# Shaping a minibinder against ketosteroid isomerase

The target, ketosteroid isomerase from Actinomycetes: MQDITIRDWFESWRQLIVDVDYDKARTMFAPDVVGFGTYMRLVRGIDELENEQWRSIWGRIAEFRFDLDSMVTGTSDDKLTGWGLCLWTSTGYAENGTPFERPGRSTVLLTRSDVDQPWQAIHTHLSLVPGTPPRTFGPPPAG

The starting binder, 65 residues long: MTPEEEFDELLHLLIQKLAKEGYSAREIAIAIDYAYDLYQEYMENGEMSPAEAILEAYEFVKENL

Computed backbone of the complex, before any changes:
């Protein structure tokens, strides 16, 4: 792809969250990414981001989606730094398996080496809407 | 407009302003994290508005980075 938009980056990320595909998701992030998760303190580096944030959440939610109508994006004058803010939601599960709506907000900072190169995230911040239960235990076992 | 929506709109403006002033993406990330920390205190205690949190984050970056 010659020109991936910030919106395209968010949609690709959404798909990988849904697929629980950590290996592919890593390719969308700088190795020295810094971020906050929904309950994590500052996470430094892609290994920590995957192990502390992604693996604690992605397999324990369902139907993750961005509200793309809420998305606000921008870039620096040289177009090598970009950002996106977007609302999202998902289904979380209480320990007893009861589903609940798990909505939140996200801020992502992105960089690229040139305008024809893919965006890579250098920072992510995801937070739950206040009042949302913080823990999610995953959907109850099938059958 | 909810306080969360106000904060998110002001955060976008903060990012734009810092980018225009020439701060690096890493420096902008620090500002975002600081703004969120301050805003979380507001939500828990009511001691700081969204606008105050954003202003404090801007001043922090300007004075320390």
């Amino acid at each position: 792809m010659q020109d991936i938009t910030i919106r395209d980056w968010f949609e690709s990320w959404r798909q990988l969250i849904v697929d629980v595909d950590y290996d592919k998701a890593r390719t969308m992030f700088a190795p020295d990414v810094v971020g906050f998760g929904t309950y994590m303190r500052l996470v430094r580096g892609i290994d920590e981001l995957e192990n502390e944030q992604w693996r604690s959440i992605w397999g324990r939610i369902a139907e993750f989606r961005f509200d793309l109508d809420s998305m606000v994006t921008g870039t620096s004058d040289d177009k090598l730094t970009g950002w996106g803010l977007c609302l999202w939601t998902s289904t979380g599960y209480a320990e007893n398996g009861t589903p609940f709506e798990r909505p939140g907000r996200s801020t992502v900072l992105l960089t690229r080496s040139d305008v024809d190169q893919p965006w890579q995230a250098i920072h992510t911040h995801l937070s739950l809407v206040p009042g949302t239960p913080p823990r999610t235990f995953g959907p109850p076992p099938a059958g | 407009m909810t306080p969360e929506e106000e904060f998110d709109e002001l955060l976008h403006l903060l990012i734009q302003k810092l980018a225009k002033e020439g701060y690096s993406a890493r420096e902008i990330a620090i500002a975002i994290d600081y703004a969120y920390d301050l805003y979380q205190e507001y939500m828990e205690n009511g001691e700081m508005s969204p606008a105050e949190a954003i202003l404090e984050a801007y001043e922090f970056v300007k004075e320390n980075l």

The site lies mostly on the target's β-strands, with hydrophobic V72, W83, L85, L87 and L109 alongside polar R105, T107, H123, H125 and S127. The binder meets them with helices 1 and 2. All structures and binding outcomes here are computed predictions, and none comes from an experiment.

Each step modifies the running best, initially the starting design.

## Helix 1 over target L85

Step 1. Binder L11, Q16 and I28 rest on target L85, W83 and L109, respectively. Is L11->Q/Q16->E/I28->M a good or bad idea?

Result: Bad; predicted binding drops. No reliable pose emerges. Placing polar glutamine against a leucine may be responsible, though the other substitutions could contribute.

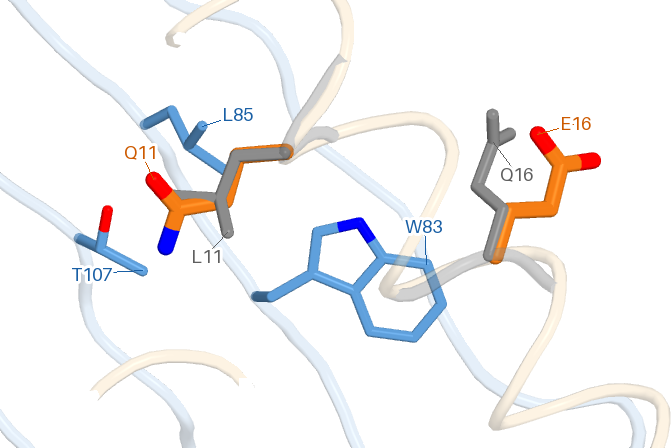
L11->Q/Q16->E laid onto the earlier pose near target W83, L85 and T107, with old side chains gray, new ones orange and target residues blue. Each close-up shows one of several predicted models, with close polar atoms joined by dashes; the text counts only contacts that most of the models share.

Step 2. Binder D8 forms a salt bridge with target R105, L11 touches target L85, and M43 has no lasting contact. Would you expect D8->Y/L11->K/M43->L to loosen the hold?

Result: Yes, the modelled hold loosens, and the pose is again uncertain. Burying lysine's charge against target L85 is a plausible cost.

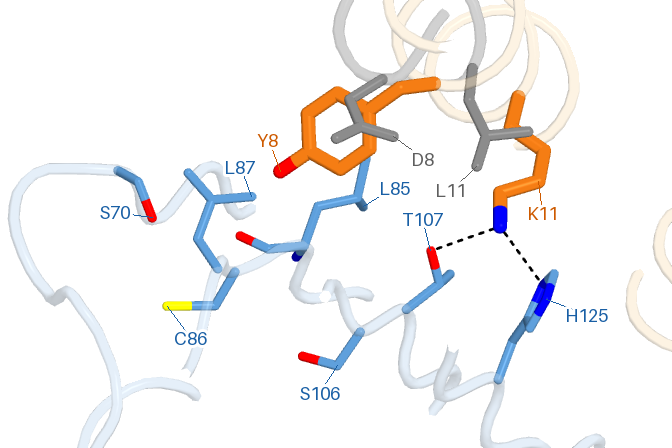
D8->Y/L11->K near target L85, C86, L87 and T107.

Step 3. How is binding affected by D8->L alone, which gives up the salt bridge to target R105?

Result: Very positively, in the prediction, and this becomes the running best. The pose shifts, L8 nestles against target L85, C86, L87 and R105, and binder E4 takes over the salt bridge. Leucine probably suits this largely nonpolar patch better than a carboxylate does.

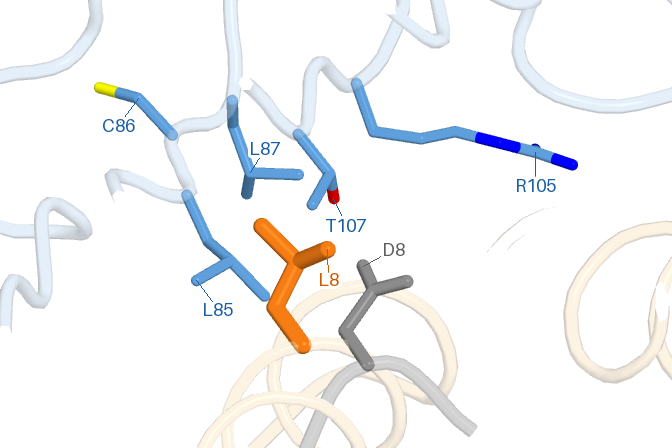
D8->L among target L85, C86, L87 and R105.

Step 4. Binder L11 now touches target L85 and T107, while Y39 grazes target R105. True or false: L11->A/Y39->R binds less tightly than the running best.

Result: True; it is predicted to bind far less tightly. A11 scarcely reaches target L85, and R39 finds no stable partner. Alanine likely leaves a gap that leucine fills.

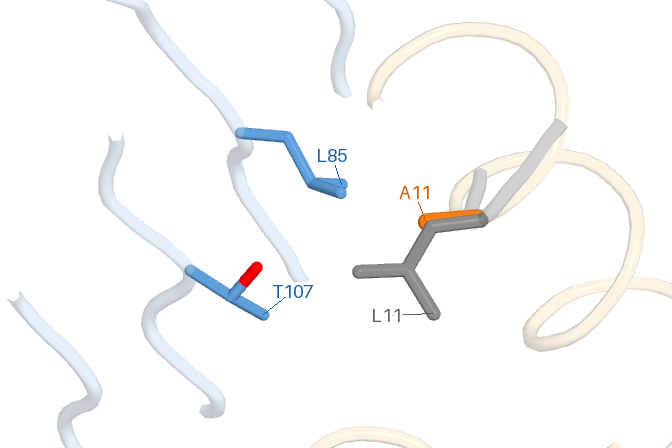
L11->A beside target L85 and T107.

## Along helix 1, from target W83 to L87

Step 5. Binder H12 touches target V72 and L85 and hydrogen-bonds to target W83, on which binder A19 rests. Rate H12->S/A19->D: helps, hurts or neutral?

Result: It helps predicted binding, and both substitutions carry forward. S12 still touches target V72 and L85, D19 adds target S76, and binder R26 gains a salt bridge to target D32 and hydrogen bonds to the target's backbone. Histidine's hydrogen bond appears dispensable, but neither substitution can be credited alone.

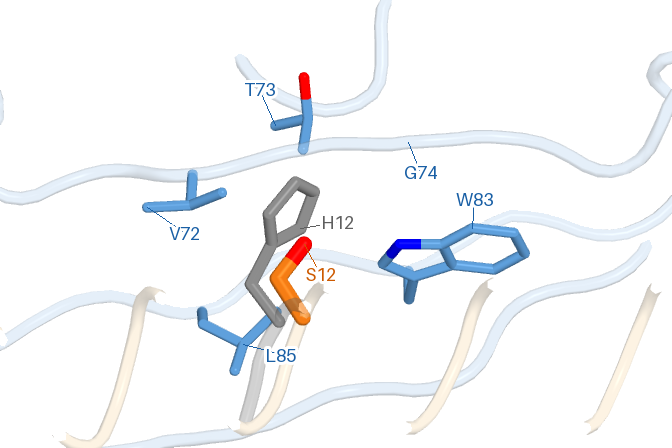
H12->S near target V72, W83 and L85.

Step 6. Binder E4 touches target L87 and pairs with R105, L8 covers target L85, C86 and L87, and loop residue M48 has no steady partner. Is E4->D/L8->I/M48->E a good or bad idea?

Result: Good; computed affinity rises, and all three join the running best. D4 keeps the salt bridge and I8 adds target S70. Binder D33 settles against target H123 and H125, although R26 loses its recent bonds. A snugger fit across both helices may explain the gain.

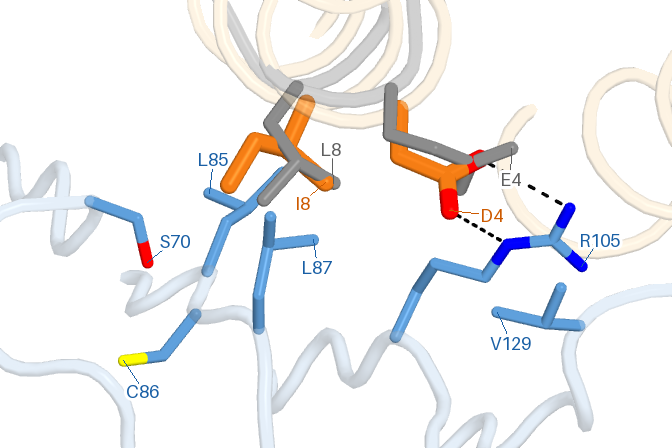
E4->D/L8->I near target S70, L85, L87 and R105.

Step 7. Binder I15 lies on target W83 and L85, and A29 on target H123. Would you expect I15->H/A29->S to loosen the hold?

Result: Yes, it is predicted to loosen. S29 retains its contact, but H15 loses target L85, as does binder S12. Polar histidine probably fills this hydrophobic space less well than isoleucine.

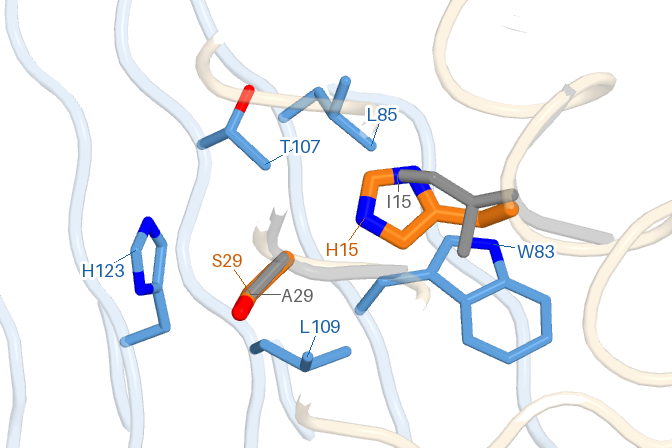
I15->H/A29->S near target W83, L85 and H123.

## The rim and helix 2

Step 8. Binder E5 and R26 sit near like charges, target D67 and R44 respectively. How is binding affected by E5->W/R26->F?

Result: Negatively, as modelled. W5 meets target D69 and S70, while F26 makes no lasting contact. Binder D33 loses its hold on target H123, and Y36 its packing against target T107. Those losses may outweigh any relief from repulsion.

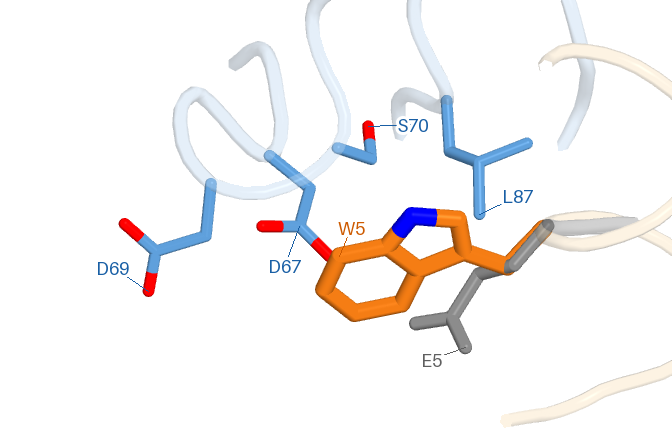
E5->W near target D67, D69 and S70.

Step 9. Binder S12 touches target V72 and L85. Binder Y36 spans target R105, T107, H125 and S127, hydrogen-bonding to T107. True or false: S12->A/Y36->D binds less tightly than the running best.

Result: False; predicted binding is roughly equal, and the running best stands. A12 keeps serine's contacts. D36 touches target H125, forms a salt bridge with R105 and hydrogen-bonds to S127, perhaps compensating for the missing ring.

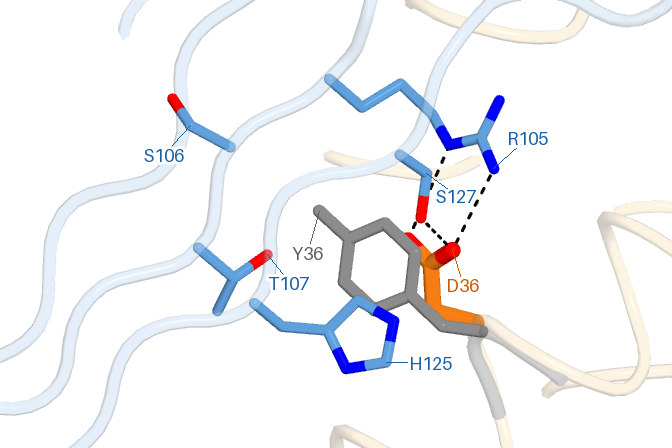
Y36->D among target R105, T107, H125 and S127.

Step 10. Binder D19 touches target S76 and W83, and R26 remains near target R44. Rate D19->S/R26->K: helps, hurts or neutral?

Result: Neutral in the prediction, so neither is kept. S19 retains only target W83, and K26 has no steady partner. The contact with target S76 seems to matter little.

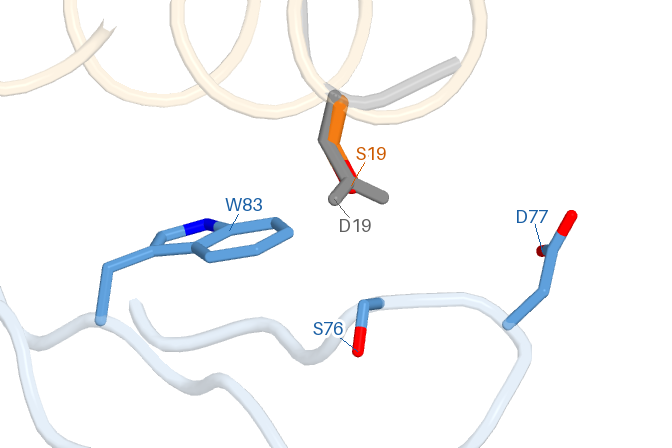
D19->S near target S76, D77 and W83.

Step 11. Binder Y36 hydrogen-bonds to target T107, and E44 leans on target P130. Is Y36->F/E44->M a good or bad idea?

Result: Bad; expected affinity falls. M44 still touches target P130. The new phenylalanine keeps target R105 and H125 but loses T107 and S127, suggesting that tyrosine's hydroxyl helps seat the ring on this polar surface.

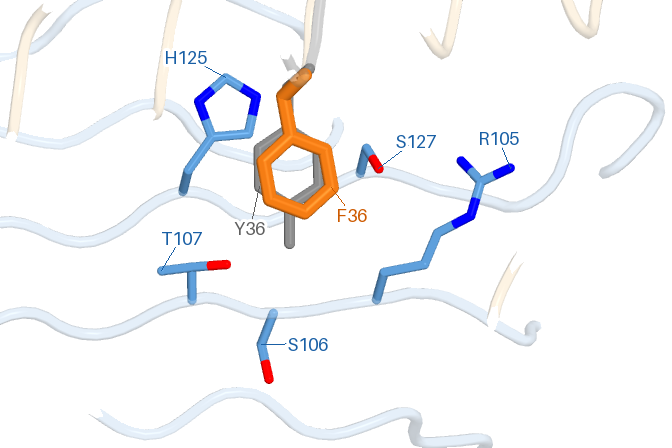
Y36->F among target R105, T107, H125 and S127.

## Both helices around target L85 and R105

Step 12. Binder D4 touches target L87 and pairs with R105, while I8 covers target S70, L85, C86 and L87. Would you expect D4->S/I8->A to loosen the hold?

Result: Yes, the computed hold loosens sharply. S4 only brushes its neighbours, A8 keeps just target L85, and binder S12 and I15 slip off that leucine. Lost charge pairing and lost hydrophobic bulk could both contribute.

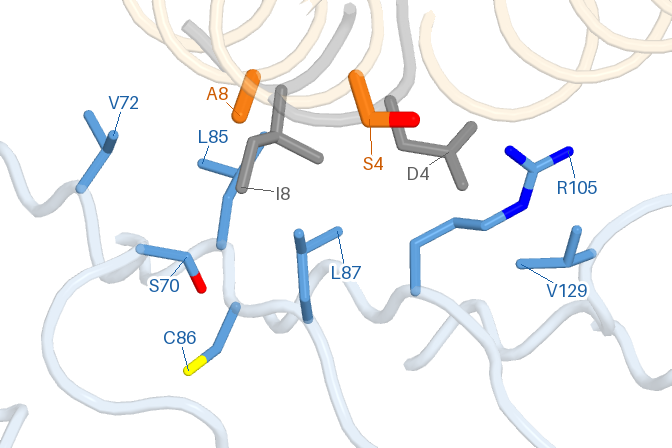
D4->S/I8->A near target S70, L85, L87 and R105.

Step 13. Binder D4 pairs with target R105, L11 touches target L85 and T107, and E44 meets target P130. How is binding affected by D4->Q/L11->I/E44->F?

Result: Very negatively, by prediction. Q4 reaches target V129 but trades the salt bridge for a hydrogen bond. I11 loses target T107, and F44 loses target P130. Isoleucine branches closer to the backbone than leucine, so position 11 may depend on shape as well as hydrophobicity.

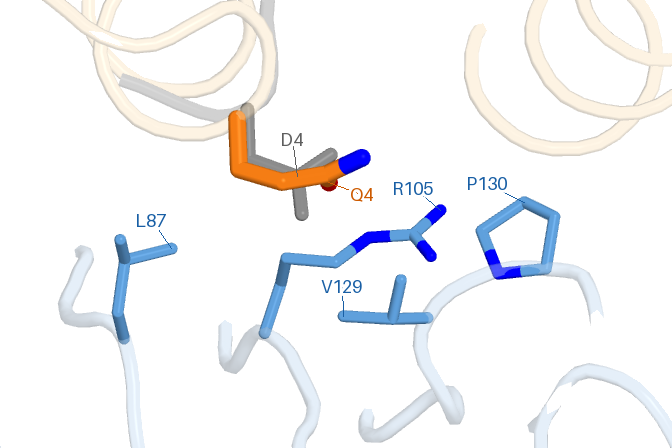
D4->Q near target L87, R105 and V129.

Step 14. Binder Y36 lies across target R105, T107, H125 and S127. True or false: Y36->P binds less tightly than the running best.

Result: True; modelled binding weakens. P36 touches only target H125, which now hydrogen-bonds to binder D37 instead of D33. Proline offers neither tyrosine's reach nor aspartate's polar bonds, and it may distort helix 2.

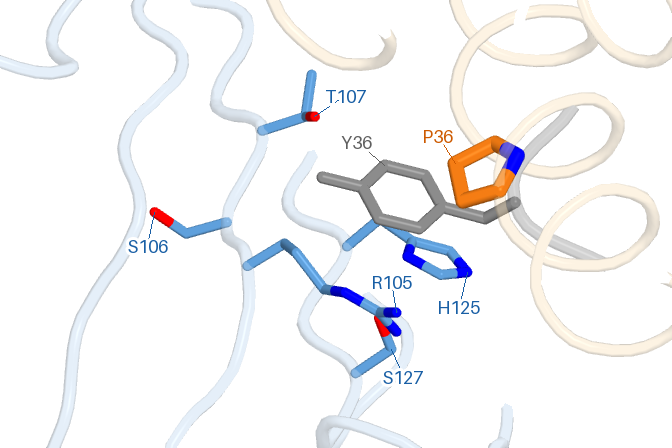
Y36->P among target R105, T107, H125 and S127.

Step 15. Binder I8 and L11 share target L85, with I8 also on target S70, C86 and L87, and L11 on target T107. Rate I8->V/L11->F: helps, hurts or neutral?

Result: It greatly hurts predicted binding. V8 touches only target V72 and L87, and F11 hardly meets target L85. Valine may be too short, phenylalanine too bulky, or both.

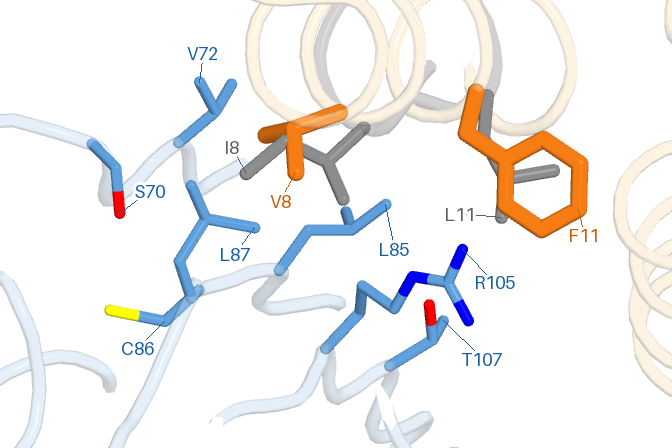
I8->V/L11->F near target V72, L85, L87 and T107.

Step 16. Binder D4 pairs with target R105, A25 skims target L109 and I122, and A29 touches target H123. Is D4->E/A25->F/A29->T a good or bad idea?

Result: Bad; computed binding drops. E4 and T29 preserve those contacts, and F25 spreads over target T81, G82, W83, L109 and I122. However, binder I28 loses target L109, and D33 loses target H123. The large ring may nudge helix 2 out of place.

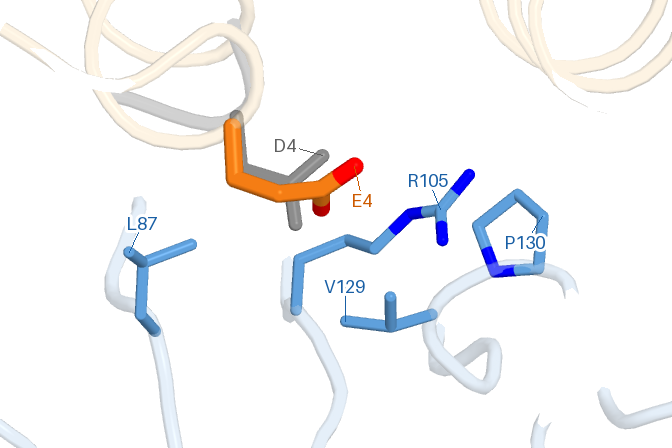
D4->E near target L87, R105 and V129.

## The whole interface

The best design overall comes from step 6 and carries E4->D/D8->I/H12->S/A19->D/M48->E relative to the start. It is predicted to bind far better than the starting design, with a confidently modelled interface.

Its sequence: MTPDEEFIELLSLLIQKLDKEGYSAREIAIAIDYAYDLYQEYMENGEESPAEAILEAYEFVKENL

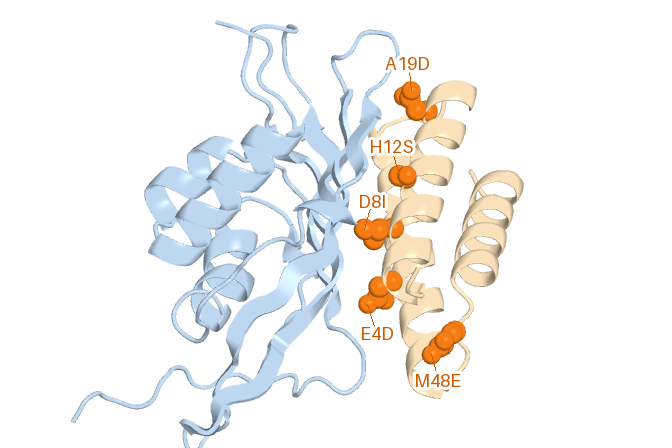
The final complex, with the target pale blue, the binder pale orange and side chains that differ from the start as orange spheres.

The predictions favor medium-sized aliphatic side chains around target L85: isoleucine or leucine at binder position 8, leucine at 11 and isoleucine at 15. Position 8 has the cleanest evidence. Every variant replacing L11 fares worse, though each also carries other substitutions. A small residue suffices at 12, while binder I28 and I32 cover target L109.

Around this core, they favor an acid at binder position 4 for target R105, and binder D33 against target H123 and H125. Position 36 appears to want a side chain that can hydrogen-bond, either tyrosine or, as tested alongside S12->A, aspartate. Positions 19 and 26 tolerate modest polar changes.

The predictions argue against polar or undersized residues at 8, 11 and 15, proline at 36, and added aromatic bulk whose new contacts come with the loss of existing ones.